# Side-chain swaps in a minibinder against a Rhodocytophaga response regulator

A glutamate projecting from a helix, beside a patch of leucine and isoleucine, is the most distinctive residue of this site on a Rhodocytophaga response regulator. The binder is a helical protein of 76 residues. All structures and changes in binding described here are computed, and none is measured.

Target sequence: MERIRQLLIIDDDLASRRLMVEAAKELFVHTKIITYPNALDALSYITTYCIPTLDNPHVFCPELILLDVNLPVIDGYEFLSELHSIEGLQHNNTSILLVSSLPYEKEKRKVALFPVLGYLEKPVTLENLRFALKNILPE

Starting binder: SEEKEAKLKKIPAAKSLTRVKKRRDERQIEEIAAAPGEASFDPEENARKVKEAKAGIKKHEAALKELEAERAEVEQ

In silico complex, binder last:
């Protein structure tokens, strides 16, 4: 669909990343899907391509990020905090969907600190991803 | 100026990346201290990695200080 041209998936677990990619391919036929195994690589990508400048005012940025909470070095919440610290990235219409092995009830206070689309418990499946994204998916 | 405005837009990103790189070096030291490694424990190699990570931390701390000084100068 026109709203999602670029999807970013951040998860250090190869099996989990593959599941998310396969589910996303079923939901987003013409979407560029980019994956990173850690927060630093994802942050480097975003800061390289998603800060408009006078020389490059047209940026092509993720409209949706599937973000694993449990990442090496910095976790998913720290990643979101780093993104919010970067004023040049403000509100590029990027939606965040958190993904975790932990139950939502254990994480809900941390989740509430950030404007996220939702929280999915692993494993990510086509059906739970479709449901989490129902408001942005074409019928 | 346009140059100063451009720098101000990029400083937060540079600081963020630098903080995460520093955290990566800190985690390297923590991991070596907690579990020396299963497949190829080597005290000399681990000592070298710790020395490099400590040097990295100092480098990133200096870079953060320089970036904050640059931000302050641009805002004057």
């Amino acid at each position: 669909m026109e709203r999602i041209r670029q999807l970013l998936i951040i998860d250090d677990d190869l099996a989990s990343r593959r599941l998310m990619v396969e589910a996303a391919k079923e939901l987003f036929v013409h979407t560029k899907i980019i994956t990173y195994p850690n927060a630093l690589d994802a942050l480097s990508y975003i800061t390289t391509y998603c800060i408009p400048t006078l020389d490059n005012p047209h940026v092509f940025c993720p409209e949706l990020i599937l973000l694993d909470v449990n990442l090496p070095v910095i976790d998913g919440y720290e990643f979101l905090s780093e993104l919010h610290s970067i004023e040049g990235l403000q509100h590029n219409n990027t939606s965040i969907l958190l993904v975790s092995s932990l139950p939502y009830e254990k994480e809900k206070r941390k989740v509430a600190l950030f404007p996220v689309l939702g929280y999915l418990e692993k494993p990510v499946t086509l059906e739970n991803l479709r449901f989490a994204l129902k408001n942005i998916l074409p019928e | 100026s346009e140059e100063k405005e451009a720098k101000l837009k990029k400083i937060p990103a540079a600081k963020s990346l630098t903080r995460v790189k520093k955290r990566r070096d800190e985690r390297q030291i923590e991991e070596i201290a907690a579990a020396p490694g299963e497949a190829s424990f080597d005290p000399e190699e681990n000592a070298r990695k710790v020395k490099e990570a400590k040097a990295g931390i100092k480098k990133h701390e200096a870079a953060l200080k320089e970036l904050e000084a640059e931000r302050a100068e641009v805002e004057q």

The binder's first helix lies across the target's Leu40, Leu43 and Ile74 and the glutamate, Glu82, with the loop residues Val73 and Ile86 toward either end. Every swap is in this binder helix. Each variant is made from, and compared with, the incumbent, the best design so far.

## L17K

The binder's Leu17, which rests on the target's Leu43 and Ser44, becomes lysine. Predicted affinity decreases sharply, and no reliable binding arrangement emerges. A charged group is probably costly where leucine covered a hydrophobic side chain.

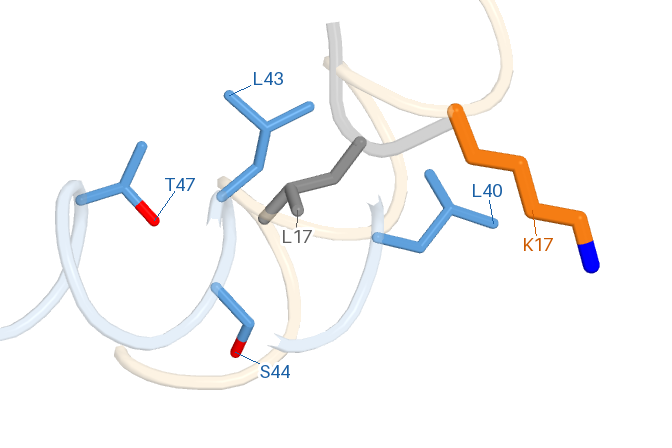
L17K near the target's Leu43 and Ser44, with the old side chain gray, the new one orange and target residues blue. Dashes in these pictures mark polar contacts in a single prediction; the discussion ignores those that don't recur across predictions.

## V20I

V20I adds a carbon to a valine that contacts the target's Leu40, Ile74 and Glu82. The variant ranks far lower. Ile20 keeps those neighbors and reaches Leu43, while the binder's Arg24 loses Leu40. Isoleucine's shape may disturb nearby packing, though these small changes hardly explain so large a loss.

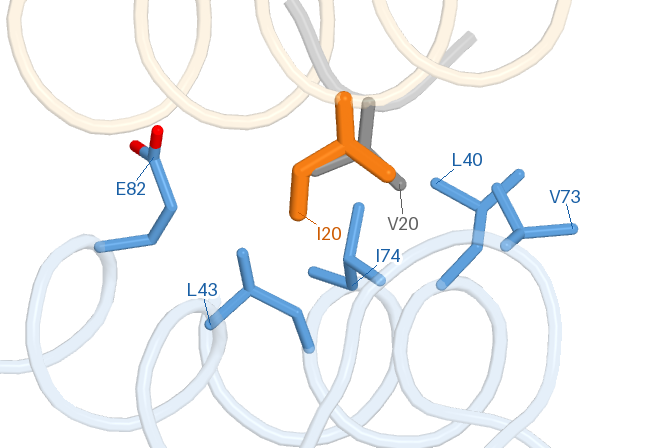
V20I among the target's Leu40, Leu43, Ile74 and Glu82.

## S16N

Asparagine replaces Ser16, which hydrogen-bonds to the target's Glu82 and lies against Ile86. The result is a large predicted loss. The binder docks differently, with Asn16 touching the target's Leu43 and hydrogen-bonding to Thr47. The original arrangement may lack room for the bulkier amide.

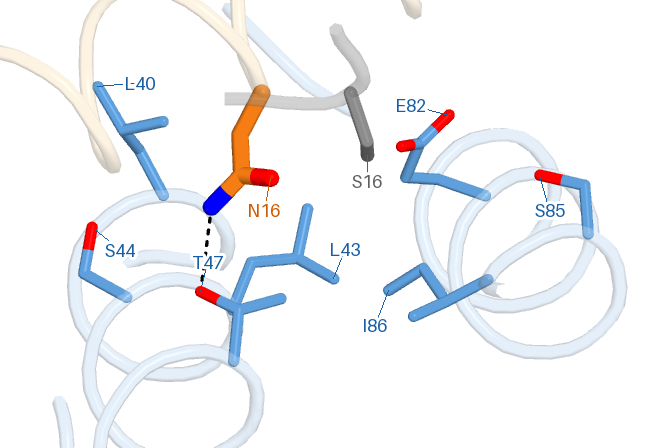
S16N with the target's Leu43, Thr47, Glu82 and Ile86.

## R23Y

The binder's Arg23 lies along the target's Val73 and Ile74, and is swapped for tyrosine. Predicted binding is greatly reduced. The complex cannot be modelled with confidence, perhaps because a rigid ring cannot follow this loop as a flexible arginine can.

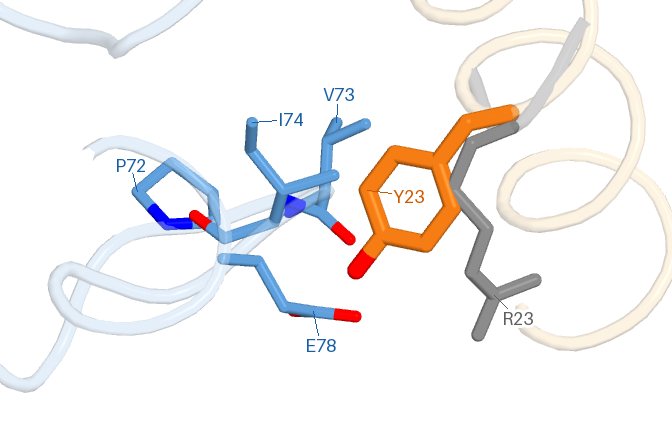
R23Y, overlaid on the earlier design's pose, by the target's Val73 and Ile74.

## K10N and R19Y

Lys10 only grazes the target's Thr53, whereas Arg19 forms a salt bridge with Glu82 and a hydrogen bond with Ser85. Swapping them for asparagine and tyrosine, respectively, is predicted to be very harmful. No dependable placement is found. Removing the charge pair is a plausible cause, but the two effects cannot be separated.

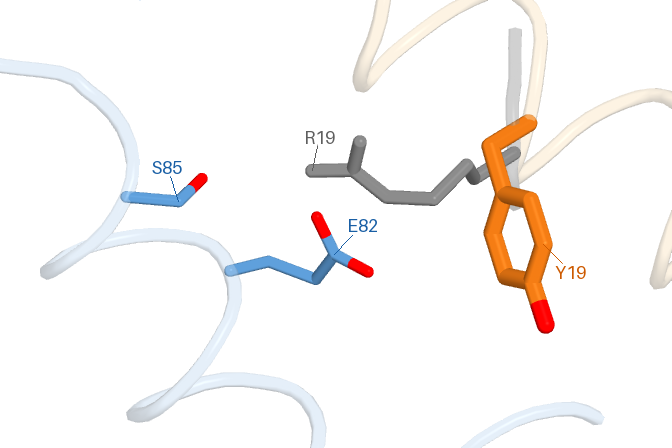
R19Y, overlaid on the earlier design's pose, facing the target's Glu82 and Ser85.

## P12K

Lysine takes the place of Pro12, which brushes the target's Ser85, Ile86 and Glu87. Predicted affinity decreases steeply, and the binder's position becomes uncertain. Despite the nearby negative charge, a long side chain may not fit so close to the loop.

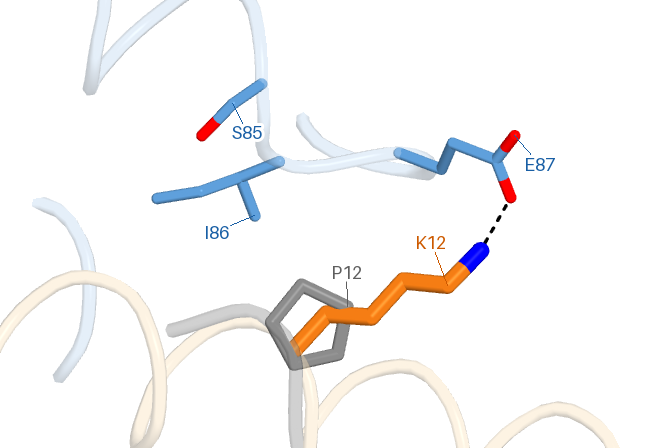
P12K beside the target's Ser85, Ile86 and Glu87.

## R27S

R27S shortens an arginine that makes only glancing contact with the target's Val73. Predicted binding is improved, and the variant becomes the incumbent. Ser27 touches Val73 just as lightly, so the contacts do not explain the gain. A long, positive side chain may be a burden at this edge.

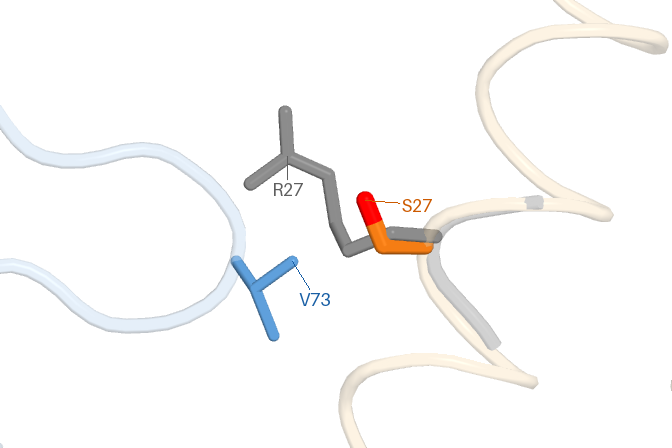
R27S next to the target's Val73.

## A13D and R24H

Ala13, against the target's Thr47 and Ile86, becomes aspartate, and Arg24, against Leu40 and Val73, becomes histidine. The pair ranks far below the incumbent and yields no trustworthy complex. Aspartate may bury a charge and histidine may cover the hydrophobic surface poorly, so either could be responsible.

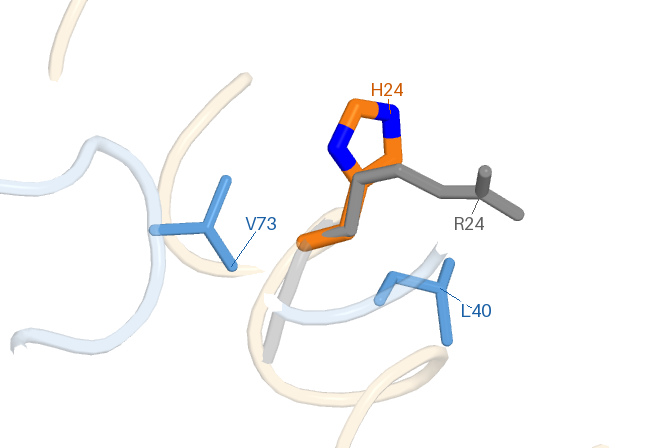
R24H, overlaid on the earlier design's pose, near the target's Leu40 and Val73.

## P12N

Pro12, at the fringe of the target's Ser85, Ile86 and Glu87, is swapped for asparagine. A large predicted loss follows. Asn12 remains in marginal contact with the same residues. Farther along the binder, Val20 gains the target's Leu43, while Arg23 and Arg24 both lose Val73. The swap may shift the helix enough to loosen its far end.

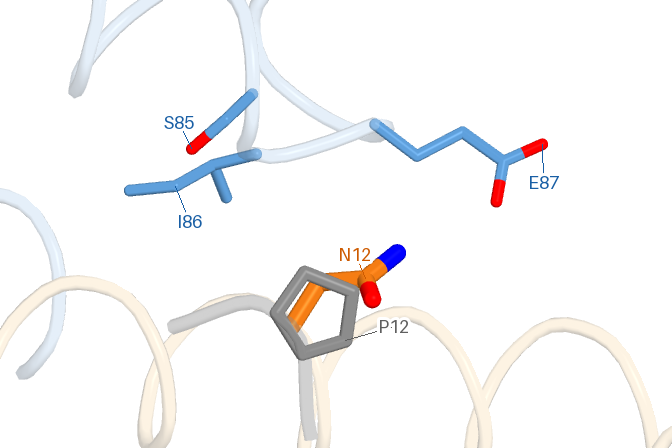
P12N alongside the target's Ser85, Ile86 and Glu87.

## A13Y

A13Y puts tyrosine where the binder's alanine meets the target's Thr47 and Ile86. Predicted binding is heavily reduced, with no convincing docked structure. A space that suits a methyl group is probably too tight for an aromatic ring.

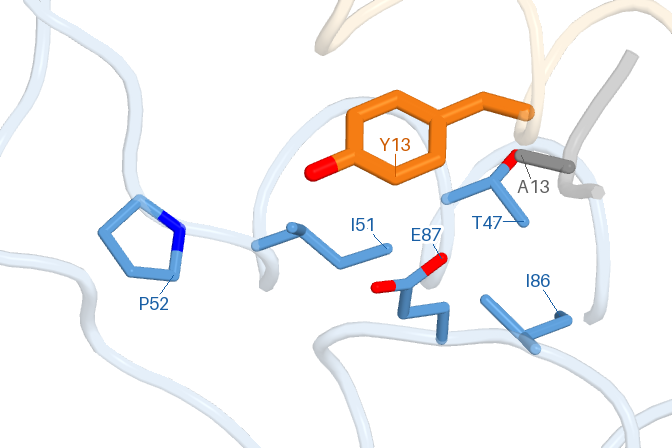
A13Y near the target's Thr47, Ile51 and Ile86.

## L17P and R24L

Proline replaces Leu17, which contacts the target's Leu43 and Ser44, and leucine replaces Arg24, which contacts Leu40 and Val73. Together they rank much lower, and the binding mode is unresolved. Proline lacks the backbone NH needed in mid-helix and could distort the binding face, although R24L may also contribute.

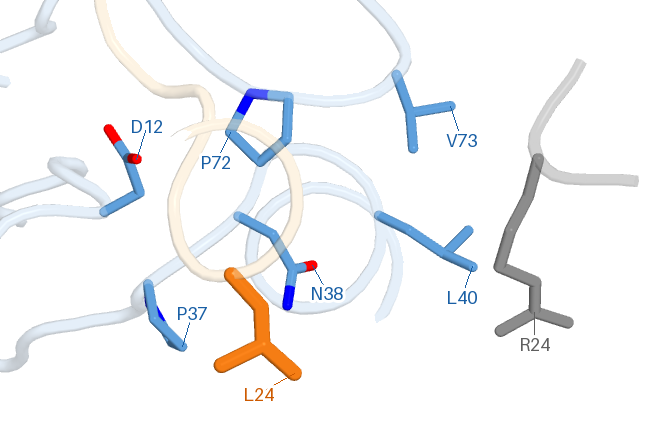
R24L, overlaid on the earlier design's pose, by the target's Leu40 and Val73.

## P12S and S16A

Serine replaces Pro12, in light contact with the target's Ser85, Ile86 and Glu87. Alanine replaces Ser16, which touches Ile86 and hydrogen-bonds to Glu82. Predicted affinity increases, and both swaps join R27S in the incumbent.

Ser12 settles against Ile86 and Glu87 and hydrogen-bonds to the Glu87 backbone. Ala16 keeps Ile86 but gives up the bond to Glu82. Elsewhere, the binder's Lys9 gains the target's Ile51 and Glu87, Leu17 gains Thr47, and Ala13 loses Ile86. Small side chains may let the helix sit closer to the loop, which would fit the losses with larger residues at both positions. Neither swap is tested alone, so the gain belongs to the pair.

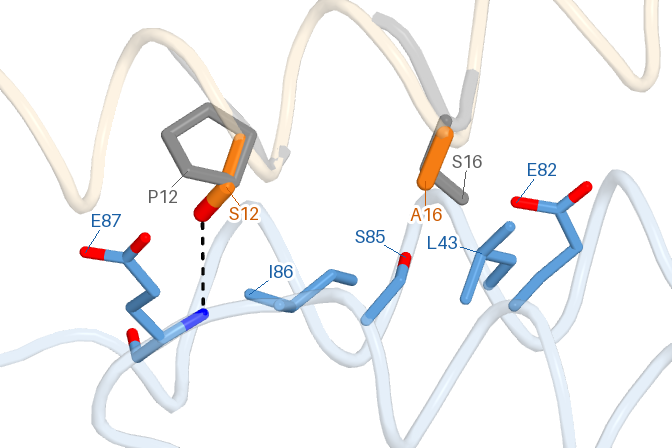
P12S and S16A with the target's Glu82, Ile86 and Glu87.

## S27K

Ser27, which now rests against the target's Val73, becomes lysine. The swap is predicted to be harmful. Lys27 keeps that contact, but the binder's Arg23 loses its own with Val73. Both lysine and arginine rank below serine here, suggesting that length or positive charge is unwelcome.

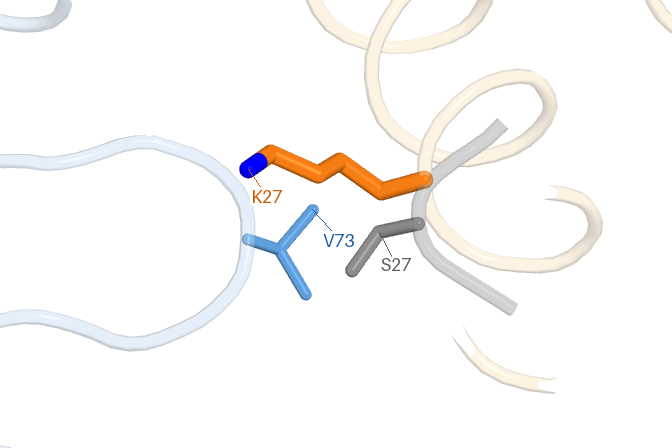
S27K against the target's Val73.

## K21R

The binder's Lys21, lying on the target's Leu40, is exchanged for arginine. Predicted binding is essentially unchanged, and the incumbent stays. Arg21 also touches Leu40, probably because both residues offer a hydrocarbon stem while leaving their charge in solvent.

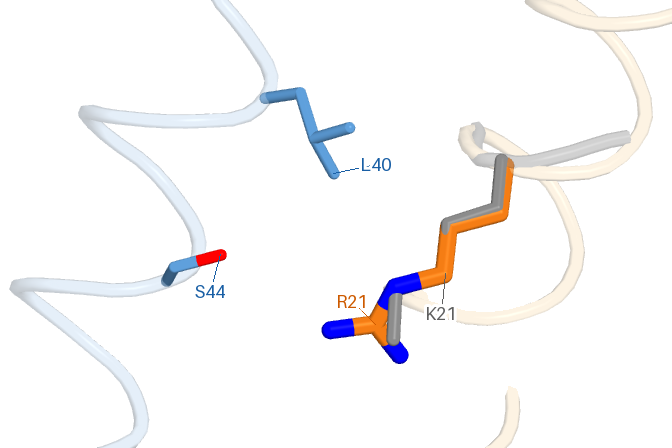
K21R near the target's Leu40 and Ser44.

## K9S and V20L

Lys9, which contacts the target's Ile51, Glu87 and Gly88, becomes serine. Val20, on Leu40, Ile74 and Glu82, becomes leucine. The combination is predicted to be harmless but no better, and is not carried forward.

Ser9 trades lysine's packing for a hydrogen bond to the Glu87 backbone, and Leu20 adds the target's Leu43 to valine's contacts. The binder's Ala16 now touches Glu82, while Arg23 leaves Val73 and forms a salt bridge with Glu78. Leucine is as large as isoleucine, so size alone is unlikely to explain the V20I result. Branching may matter, but so may K9S or the changed incumbent.

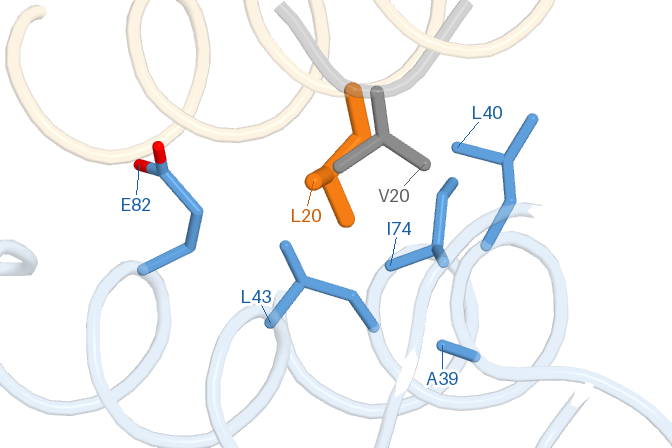
V20L among the target's Leu40, Leu43, Ile74 and Glu82.

## R19T and R24L

Threonine replaces Arg19, which contacts and pairs with the target's Glu82 and hydrogen-bonds to Ser85. Leucine replaces Arg24, on Leu40 and Val73. Predicted affinity decreases greatly.

Thr19 still touches Glu82 but makes neither polar interaction. Leu24 keeps arginine's neighbors and adds Ile74. The binder's Leu17 loses the target's Thr47, and Arg23 gives up Val73 while pairing with Glu78. The missing Glu82 salt bridge is a likely cause, though neither swap is isolated.

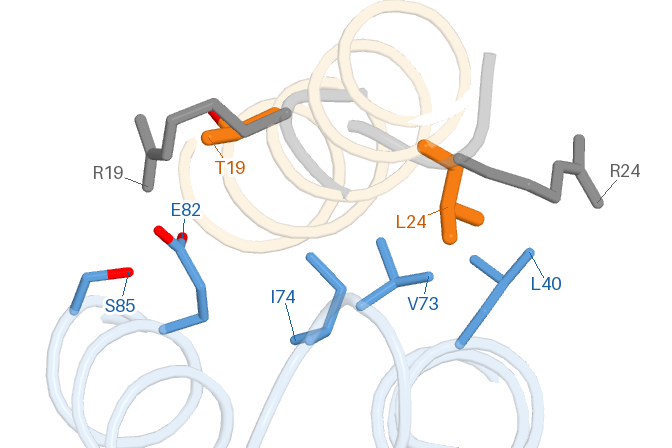
R19T and R24L with the target's Leu40, Val73, Glu82 and Ser85.

## The final design

The best design carries P12S, S16A and R27S. It ranks far higher than the start, and its interface is modelled with confidence.

Final binder: SEEKEAKLKKISAAKALTRVKKRRDESQIEEIAAAPGEASFDPEENARKVKEAKAGIKKHEAALKELEAERAEVEQ

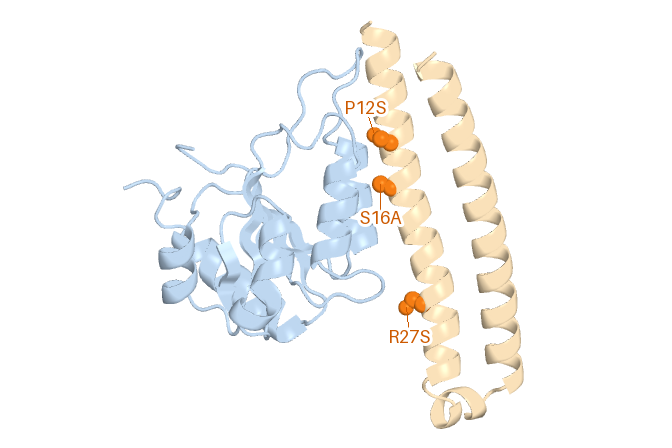
The final complex, with the target pale blue, the binder pale orange and the side chains that differ from the start as orange spheres.

## What the predictions favor

The predictions favor a helix with a hydrophobic center: Leu17 on the target's Leu43, Ser44 and Thr47, and Val20 on Leu40 and Ile74. Leucine at binder position 20 is tolerated alongside K9S. Toward the target's Thr47, Ile86 and Glu87, small residues are preferred at binder positions 12, 13 and 16, with Ser12 bonding to the loop backbone.

Arginines flank this center, with Arg19 engaging the target's Glu82 and Ser85, and Arg23 and Arg24 covering Val73, Ile74 and Leu40 between them. Every variant lacking one ranks far lower, although only Arg23 is swapped alone. Binder position 21 accepts lysine or arginine, and position 27 favors serine over both. Outside the first helix, the binder's Arg71 forms an untested salt bridge with the target's Glu87.

The predictions argue against bulkier residues at 12, 13 and 16, lysine at 17, isoleucine at 20 and tyrosine at 23, and probably against aspartate at 13 and proline at 17. An added contact does not by itself signal better predicted binding.